An arginine on one of the target's helices sits in the middle of this site, flanked by nonpolar side chains and further arginines. The target is a MerR family transcriptional regulator from Actinomycetota, and the binder is a nanobody. Nothing here has been made or tested, so every structure and outcome is a prediction.

The target sequence is: MSTDPLHPLDDPDHPVLTMSQAAELLGVQAAFLRSLDSGGVLSPHRSPGGHRRYSRAQLRIAARVRVLLDDGHPLSSAQVIVQLQDDLADAVADADAARQELRDHDSRSA

The starting nanobody is: QVQLQESGGGLVQAGGSLRLSCAASGYTFSIFFTGWYRQAPGKEREFVAAINRYGSTLYADSVKGRFTISRDNAKNTVYLQMNSLKPEDTAVYYCAALILVPNAGDYWGQGTQVTVSS

This is the structural model for those sequences.
């Protein structure tokens, strides 16, 4: 902990867990995490030694896939559902930002 | 939304034991795991232990064999049993929950003080 000068626990994108730690915490096999990486669902950071490191945000994605599997979805469907959920969240955020810019523009033009 | 409330901290002599509780309320079905972190004065917050909804656990090396994390689903509560306490375990202990909402941050409790005297 003292060798990391930033506050890594406060940054959800900071890669703090090894593959084995992530697998243990998620209750999955390491091969599952590799399949999500290969399938493009996760893009984990690599240490200088080439070892995968997982952030809390990536754990959240993997956990969402795990829960969908437990609900009976096949892996391919679970991956699509997670991607669609994220795409929808992004689209809503973009729409909200555009509406705010339009309101700001209208106020400046008045 | 999820709210977390820690309890069970206090003053204890070295070698003693404490049991911390983290009670969750609100939208608790969204919690995937709950973890314990601690922060001593002048130090960065560090991971202690976590347990997921399926019962899988992870411990920091510094607490393995001394601390046990567990959960009671009926009470929406996660416990940290801390045995063989050392002065180095003195810190504010925080619980945190990772939830299954896209792009959500973590939820944190307000902390409970643990003081281990020599």
């Amino acid at each position: 902990m003292s060798t990391d000068p930033l506050h890594p626990l406060d940054d959800p994108d900071h890669p703090v867990l090894t593959m084995s730690q992530a697998a243990e915490l998620l209750g999955v096999q390491a091969a599952f995490l590799r399949s999500l990486d290969s399938g493009g669902v996760l893009s984990p950071h690599r240490s200088p030694g080439g070892h995968r490191r997982y952030s809390r945000a990536q754990l959240r994605i993997a956990a969402r896939v795990r829960v969908l599997l437990d609900d009976g979805h096949p892996l391919s469907s679970a991956q699509v559902i997670v991607q669609l959920q994220d795409d929808l969240a992004d689209a809503v955020a973009d729409a909200d930002a555009a509406r705010q810019e339009l309101r700001d523009h209208d106020s400046r033009s008045a | 939304q999820v709210q977390l409330q820690e309890s069970g901290g206090g003053l204890v002599q070295a070698g003693g034991s404490l049991r911390l509780s983290c009670a969750a309320s609100g939208y608790t079905f969204s919690i995937f795991f709950t973890g314990w972190y601690r922060q001593a004065p002048g130090k960065e917050r560090e991971f202690v232990a976590a347990i997921n909804r399926y019962g899988s656990t992870l411990y920091a090396d510094s607490v393995k064999g001394r601390f046990t994390i567990s959960r009671d689903n009926a009470k929406n509560t996660v416990y940290l049993q801390m045995n063989s306490l050392k002065p180095e375990d003195t810190a504010v202990y925080y619980c945190a929950a990772l939830i299954l909402v896209p792009n959500a941050g973590d939820y944190w409790g307000q902390g409970t003080q643990v003081t281990v005297s020599s």

Numbering is sequential along each chain, without an antibody scheme. The central arginine is the target's Arg60, which the binder's CDR3 meets, while CDR1 and CDR2 lie around the target's Leu25 and Leu26. The starting design is the current lead until a variant beats it.

## Round 1: CDR3

My guess from the model is that L100R greatly weakens binding. The binder's Leu100 rests against the target's Ala63, Arg64 and Val67, and the variant finds no reliable placement. A positive charge probably suits neither that nonpolar patch nor the arginines beside it.

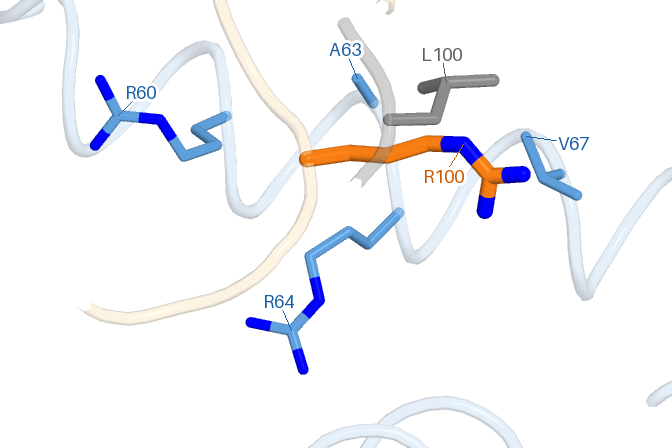
L100R near target Arg60, Ala63, Arg64 and Val67, with the old side chain gray, the new one orange and target residues blue. Each close-up shows one of several predicted models, with close polar atoms joined by dashes; the discussion ignores those that don't recur across predictions.

## Round 2: CDR2

Set against the current lead, L58F is inferior in predicted binding. The binder's Leu58 lies on the target's Gln21 and Leu25. Phenylalanine keeps the greasy character, yet the docking becomes uncertain, so I suspect shape matters here too.

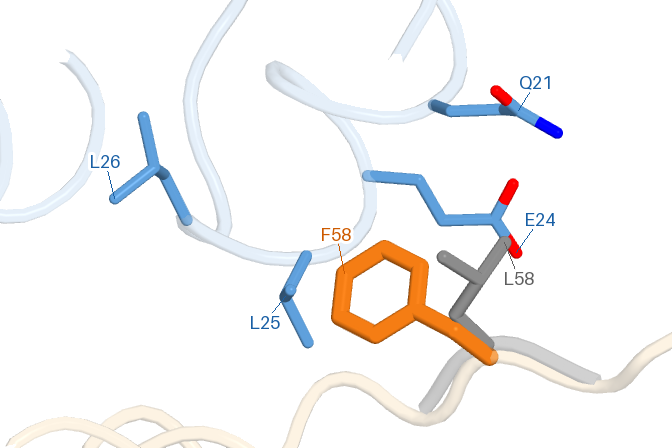
L58F laid onto the earlier design's pose, near target Gln21, Glu24 and Leu25.

## Round 3: CDR2 and CDR3

Following L58K+I99L+P102Q+G105R, the modelled complex is much less stable. The changes touch the binder's contacts with target Leu25, Arg60 and Arg64 at once. With no trustworthy geometry for the variant, I cannot apportion the blame.

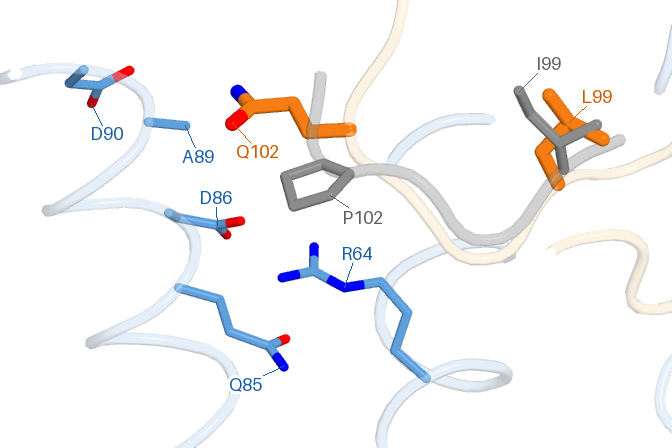
P102Q and I99L, with target Arg64, Gln85 and Asp86.

## Round 4: All three loops

I expect F33T+A50I+L98G+D106S to weaken binding greatly. The binder gives up the Phe33 ring on target Leu25, the Leu98 side chain on target Arg60, and Asp106's salt bridges to target Arg56 and Arg60. Any of these losses could explain why the variant has no settled position.

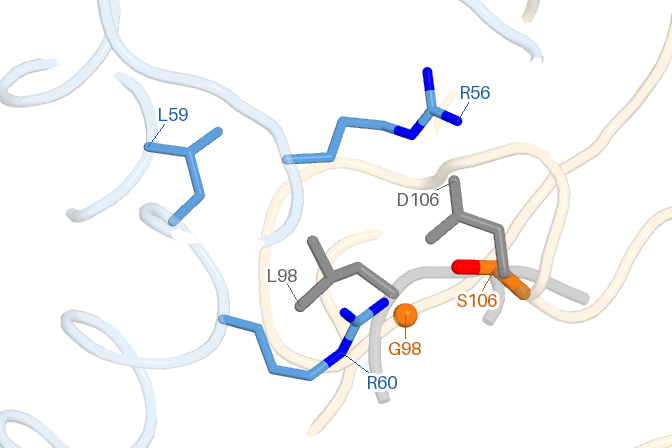
D106S and L98G laid onto the earlier design's pose, near target Arg56, Leu59 and Arg60.

## Round 5: All three loops

F32M+L58S+L98Y+D106Y proves far inferior to the current lead in computed binding, with no dependable docking. The binder again loses its Asp106 charge, along with the Phe32 ring that covers target Leu26, Ala63 and Val67. The individual effects cannot be separated.

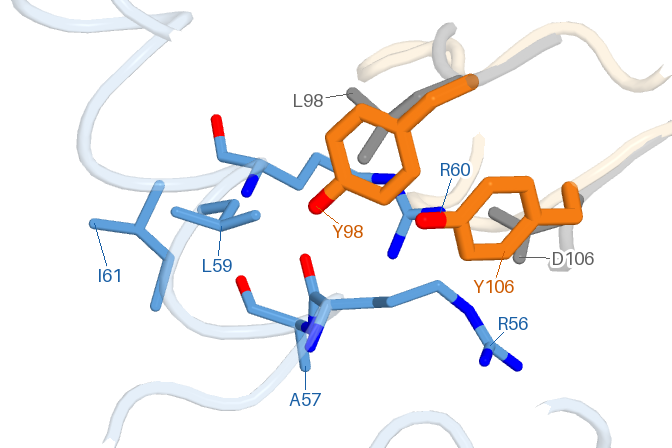
D106Y and L98Y laid onto the earlier design's pose, near target Arg56, Leu59 and Arg60.

## Round 6: CDR3

After P102A, the modelled complex is about equally stable. The binder's proline leans on target Arg64, whereas alanine meets target Gln85, and binder Ala50 settles against target Leu25. The proline ring seems dispensable, but the current lead keeps it.

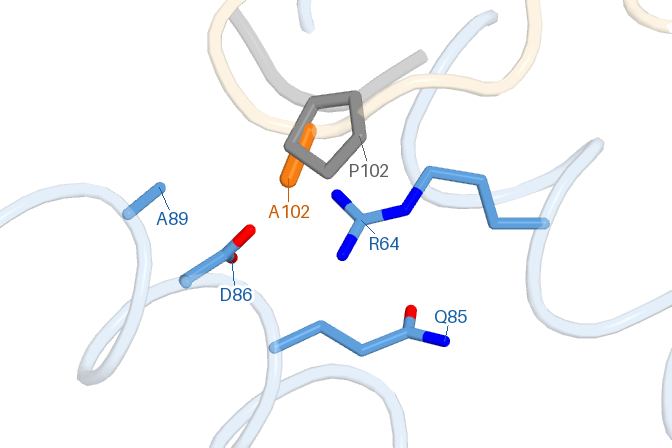
P102A near target Arg64 and Gln85.

## Round 7: CDR3

My reading of the model is that G105D leaves binding essentially unchanged. An acid near target Arg60 looks attractive, but aspartate only grazes it, as glycine does, and forms no salt bridge. The change is not kept.

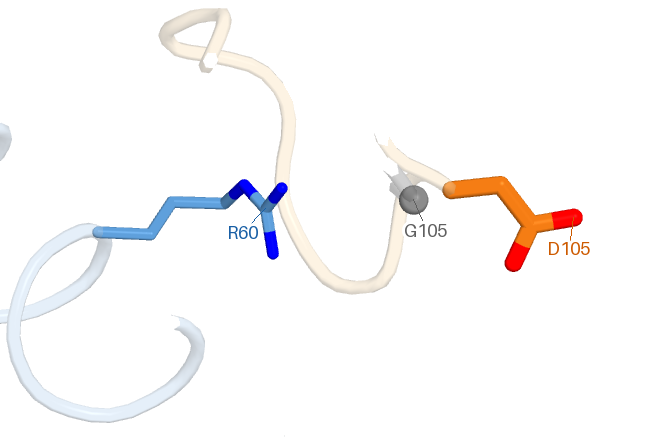
G105D beside target Arg60.

## Round 8: CDR2

Compared with the current lead, A50K is far inferior in predicted binding. The binder's Ala50 just brushes target Leu25, and with lysine the model cannot place the nanobody convincingly. A long, charged side chain probably fits poorly beside that leucine.

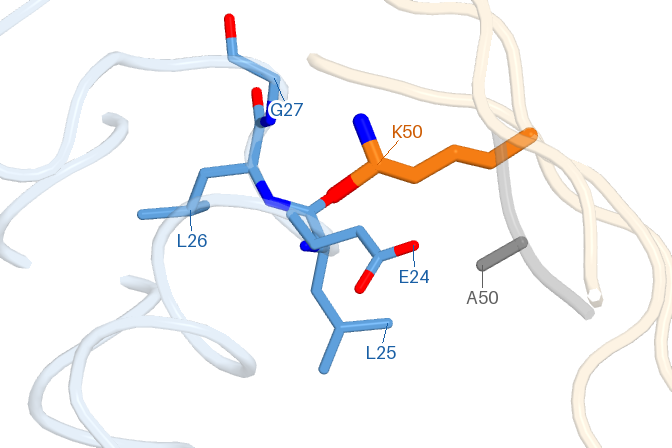
A50K near target Glu24, Leu25 and Leu26.

## Round 9: CDR2 and CDR3

With R53Y+L98P+L100I+V101S, the computed complex is much less stable and its arrangement uncertain. The binder's Arg53 and Val101 have only marginal contacts, while Leu98 and Leu100 lie along the target's Arg60 helix. Proline or a β-branched residue might distort CDR3, though neither is tried alone.

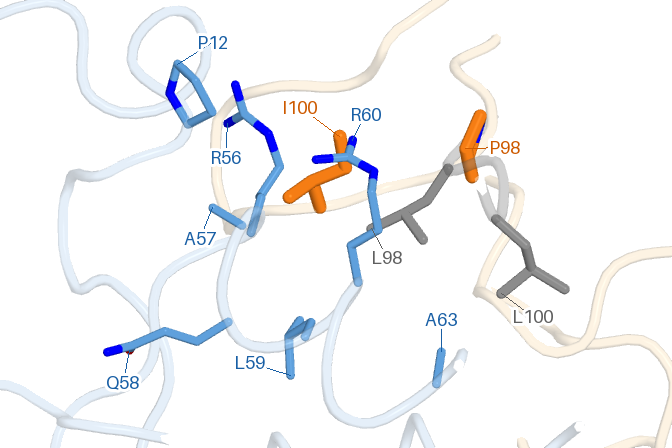
L100I and L98P laid onto the earlier design's pose, near target Arg56, Arg60 and Ala63.

## Round 10: CDR3

My guess from the model is that N103R strengthens binding. The binder's Asn103 hardly reaches target Ala89 and Asp90. Arginine lies along target Asp86 and Ala89 and forms a salt bridge with Asp90, so its length and charge seem to suit this acidic stretch. Binder Ala50 also closes on target Leu25. This variant becomes the current lead.

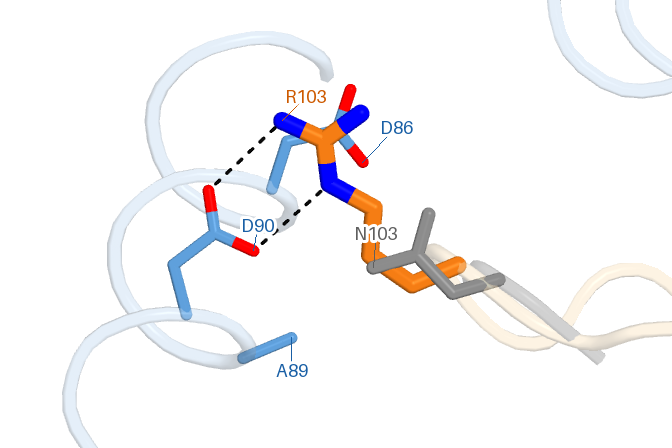
N103R with target Asp86, Ala89 and Asp90.

## Round 11: CDR2 and CDR3

Set against the new lead, L58G+L100A+A104I+G105L is far inferior in modelled binding, with no credible placement. The binder's leucines on target Leu25 and Val67 are cut back, while bulk is added near target Arg60. Lost nonpolar contact and crowding are both plausible causes.

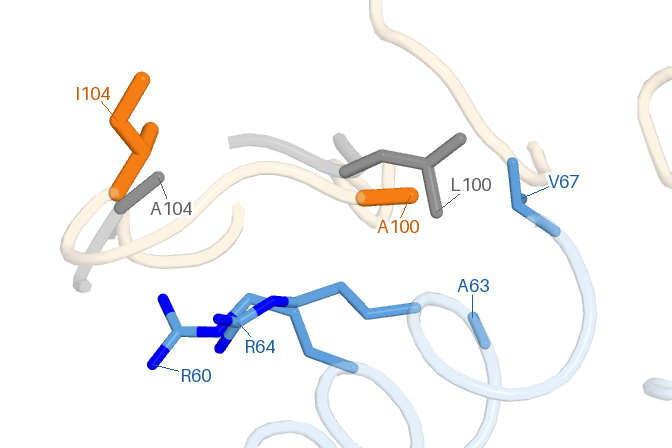
L100A and A104I near target Arg60, Ala63, Arg64 and Val67.

## Round 12: CDR2

Following S56N, the predicted complex is more stable. The binder's Ser56 only skims target Glu24, Leu25 and Gly27, whereas asparagine rests against Gly27. Glycine leaves its backbone exposed, and the slightly longer side chain probably fills that space. S56N joins N103R in the current lead.

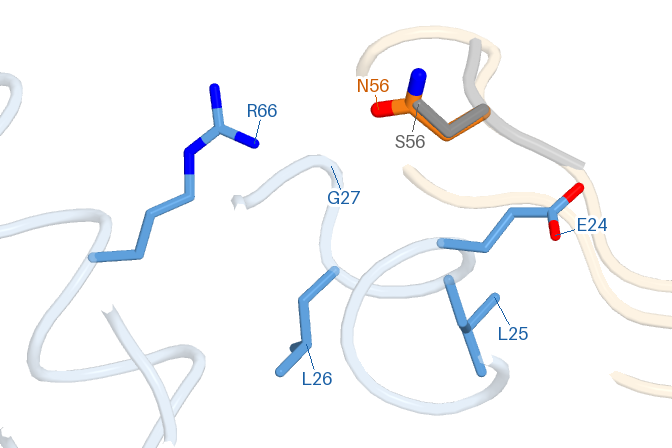
S56N near target Glu24, Leu25 and Gly27.

## Round 13: CDR2

I expect L58K to weaken binding greatly. In the current lead, binder Leu58 touches target Leu17, Gln21, Glu24 and Leu25. Lysine gains a salt bridge to Glu24 but loses Leu17, and the binder's framework Arg45 comes off target Leu9. Taken with L58F, this suggests that leucine's particular nonpolar fit is worth more than an ion pair.

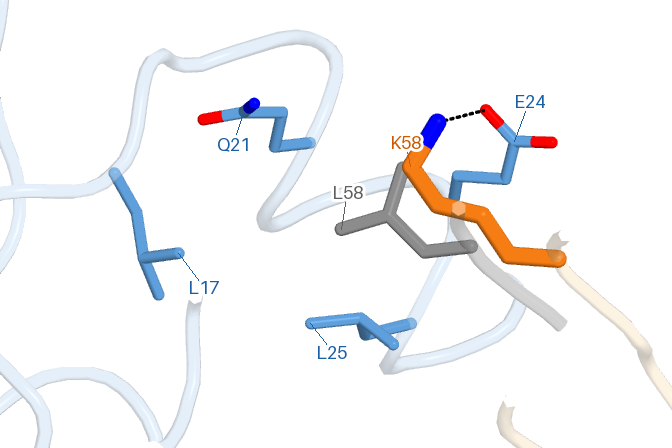
L58K with target Leu17, Gln21, Glu24 and Leu25.

## Round 14: CDR3

Beside the current lead, P102L is far inferior in computed binding. The binder's Pro102 sits against target Arg64 and Gln85; leucine loses both and merely grazes target Arg60. Since alanine is tolerated, I infer that this position needs a compact residue.

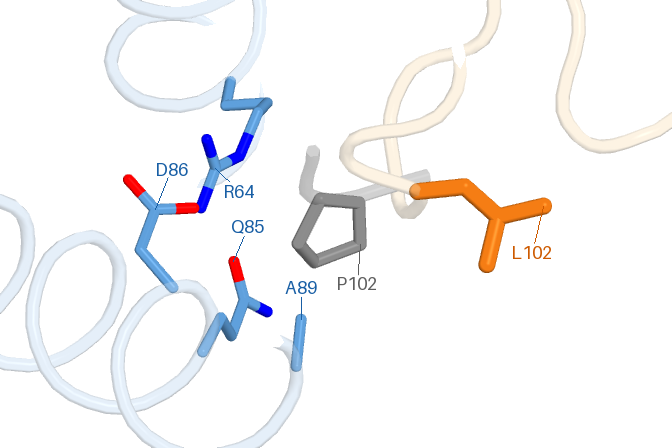
P102L near target Arg64 and Gln85.

## Round 15: All three loops

After F32Y+R53D+L58F+D106G, the modelled complex is much less stable and has no well-defined orientation. L58F is already unfavorable alone, and D106G removes the binder's salt bridges to target Arg56 and Arg60. That leaves little to conclude about F32Y or R53D.

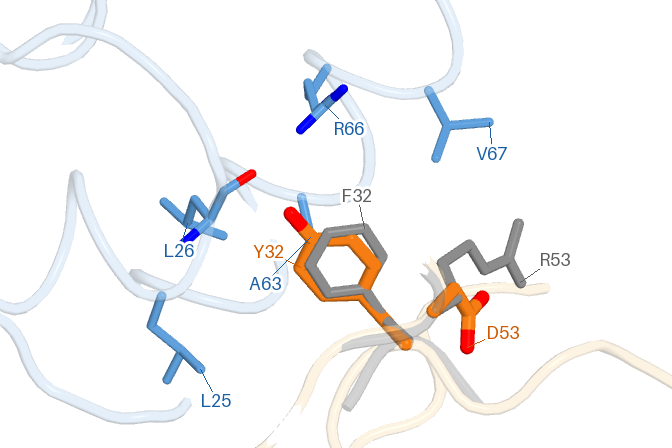
F32Y and R53D laid onto the earlier design's pose, near target Leu26, Arg66 and Val67.

## Round 16: CDR3

My prediction is that I99L leaves binding about the same. Binder residue 99 hydrogen-bonds to target Arg60 through its backbone, which leucine does just as well. The current lead retains isoleucine.

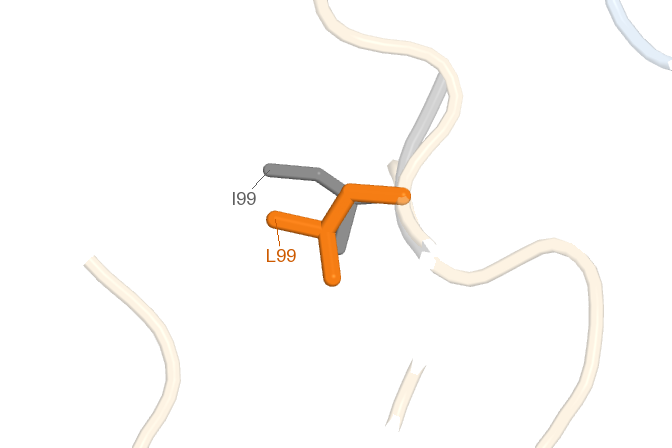
I99L, with no target residue close enough to be drawn.

## Round 17: CDR1 and CDR3

Set against the current lead, F29S+F32Y+L98F+G105R is superior in predicted binding. The binder's Tyr32 still covers target Leu26, Ala63 and Val67, and adds hydrogen bonds to Arg66 and the Leu26 backbone. Binder Phe98 lies on target Arg56, Leu59 and Arg60, as leucine does. Binder position 29 still makes no steady contact, and 105 only grazes Arg60.

Elsewhere, binder Tyr37 gains a hydrogen bond to target Arg56 and binder Ala104 closes on Arg60, while binder Arg45 loses a salt bridge to target Asp10 and binder Ala50 leaves Leu25. The tyrosine hydroxyl is a tempting explanation, but no variant isolates it. All four changes are carried forward.

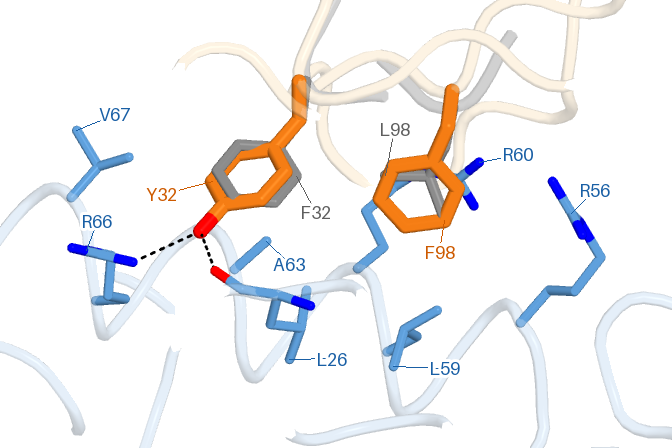
F32Y and L98F with target Leu26, Arg56, Leu59, Arg60 and Arg66.

## Round 18: CDR3

Following A104S, the computed complex is about equally stable. Like the binder's alanine, serine lies against target Arg60 and hydrogen-bonds to it through the backbone. The hydroxyl adds nothing evident, so alanine stays.

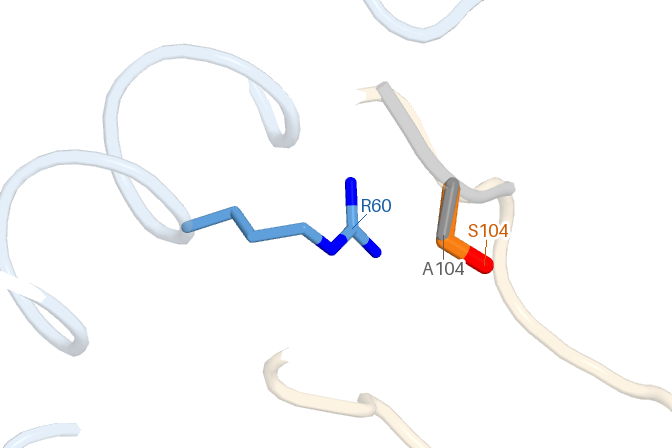
A104S beside target Arg60.

## What this target wants

The best design is the round 17 variant, carrying F29S+F32Y+S56N+L98F+N103R+G105R. Its predicted binding is far better than the start's, although the modelled interface is only moderately certain.

Its sequence is: QVQLQESGGGLVQAGGSLRLSCAASGYTSSIYFTGWYRQAPGKEREFVAAINRYGNTLYADSVKGRFTISRDNAKNTVYLQMNSLKPEDTAVYYCAAFILVPRARDYWGQGTQVTVSS

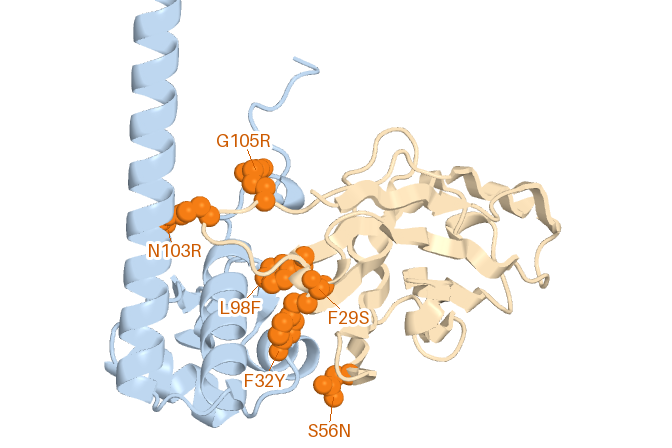
The whole final complex, with the target pale blue, the binder pale orange and side chains that differ from the start as orange spheres.

The predictions favor a CDR3 wrapped around target Arg60, with backbone hydrogen bonds from binder positions 99 and 104, Phe98 alongside, and Asp106 pairing with target Arg56 and Arg60. Every variant lacking that aspartate fares badly, though always with other changes present.

They also favor nonpolar cover: binder Leu100 and an aromatic ring at 32 over target Ala63 and Val67, and binder Phe33 and Leu58 on target Leu25. At the rim, they favor binder Arg103 reaching target Asp90 and binder Asn56 against target Gly27, with binder Tyr54 keeping its hydrogen bond to target Asp70.

They count against a positive charge at binder positions 50, 58 or 100, a ring at 58, and bulk at 102. Charge appears to pay where it extends the interface, and to cost where it replaces a snug nonpolar contact.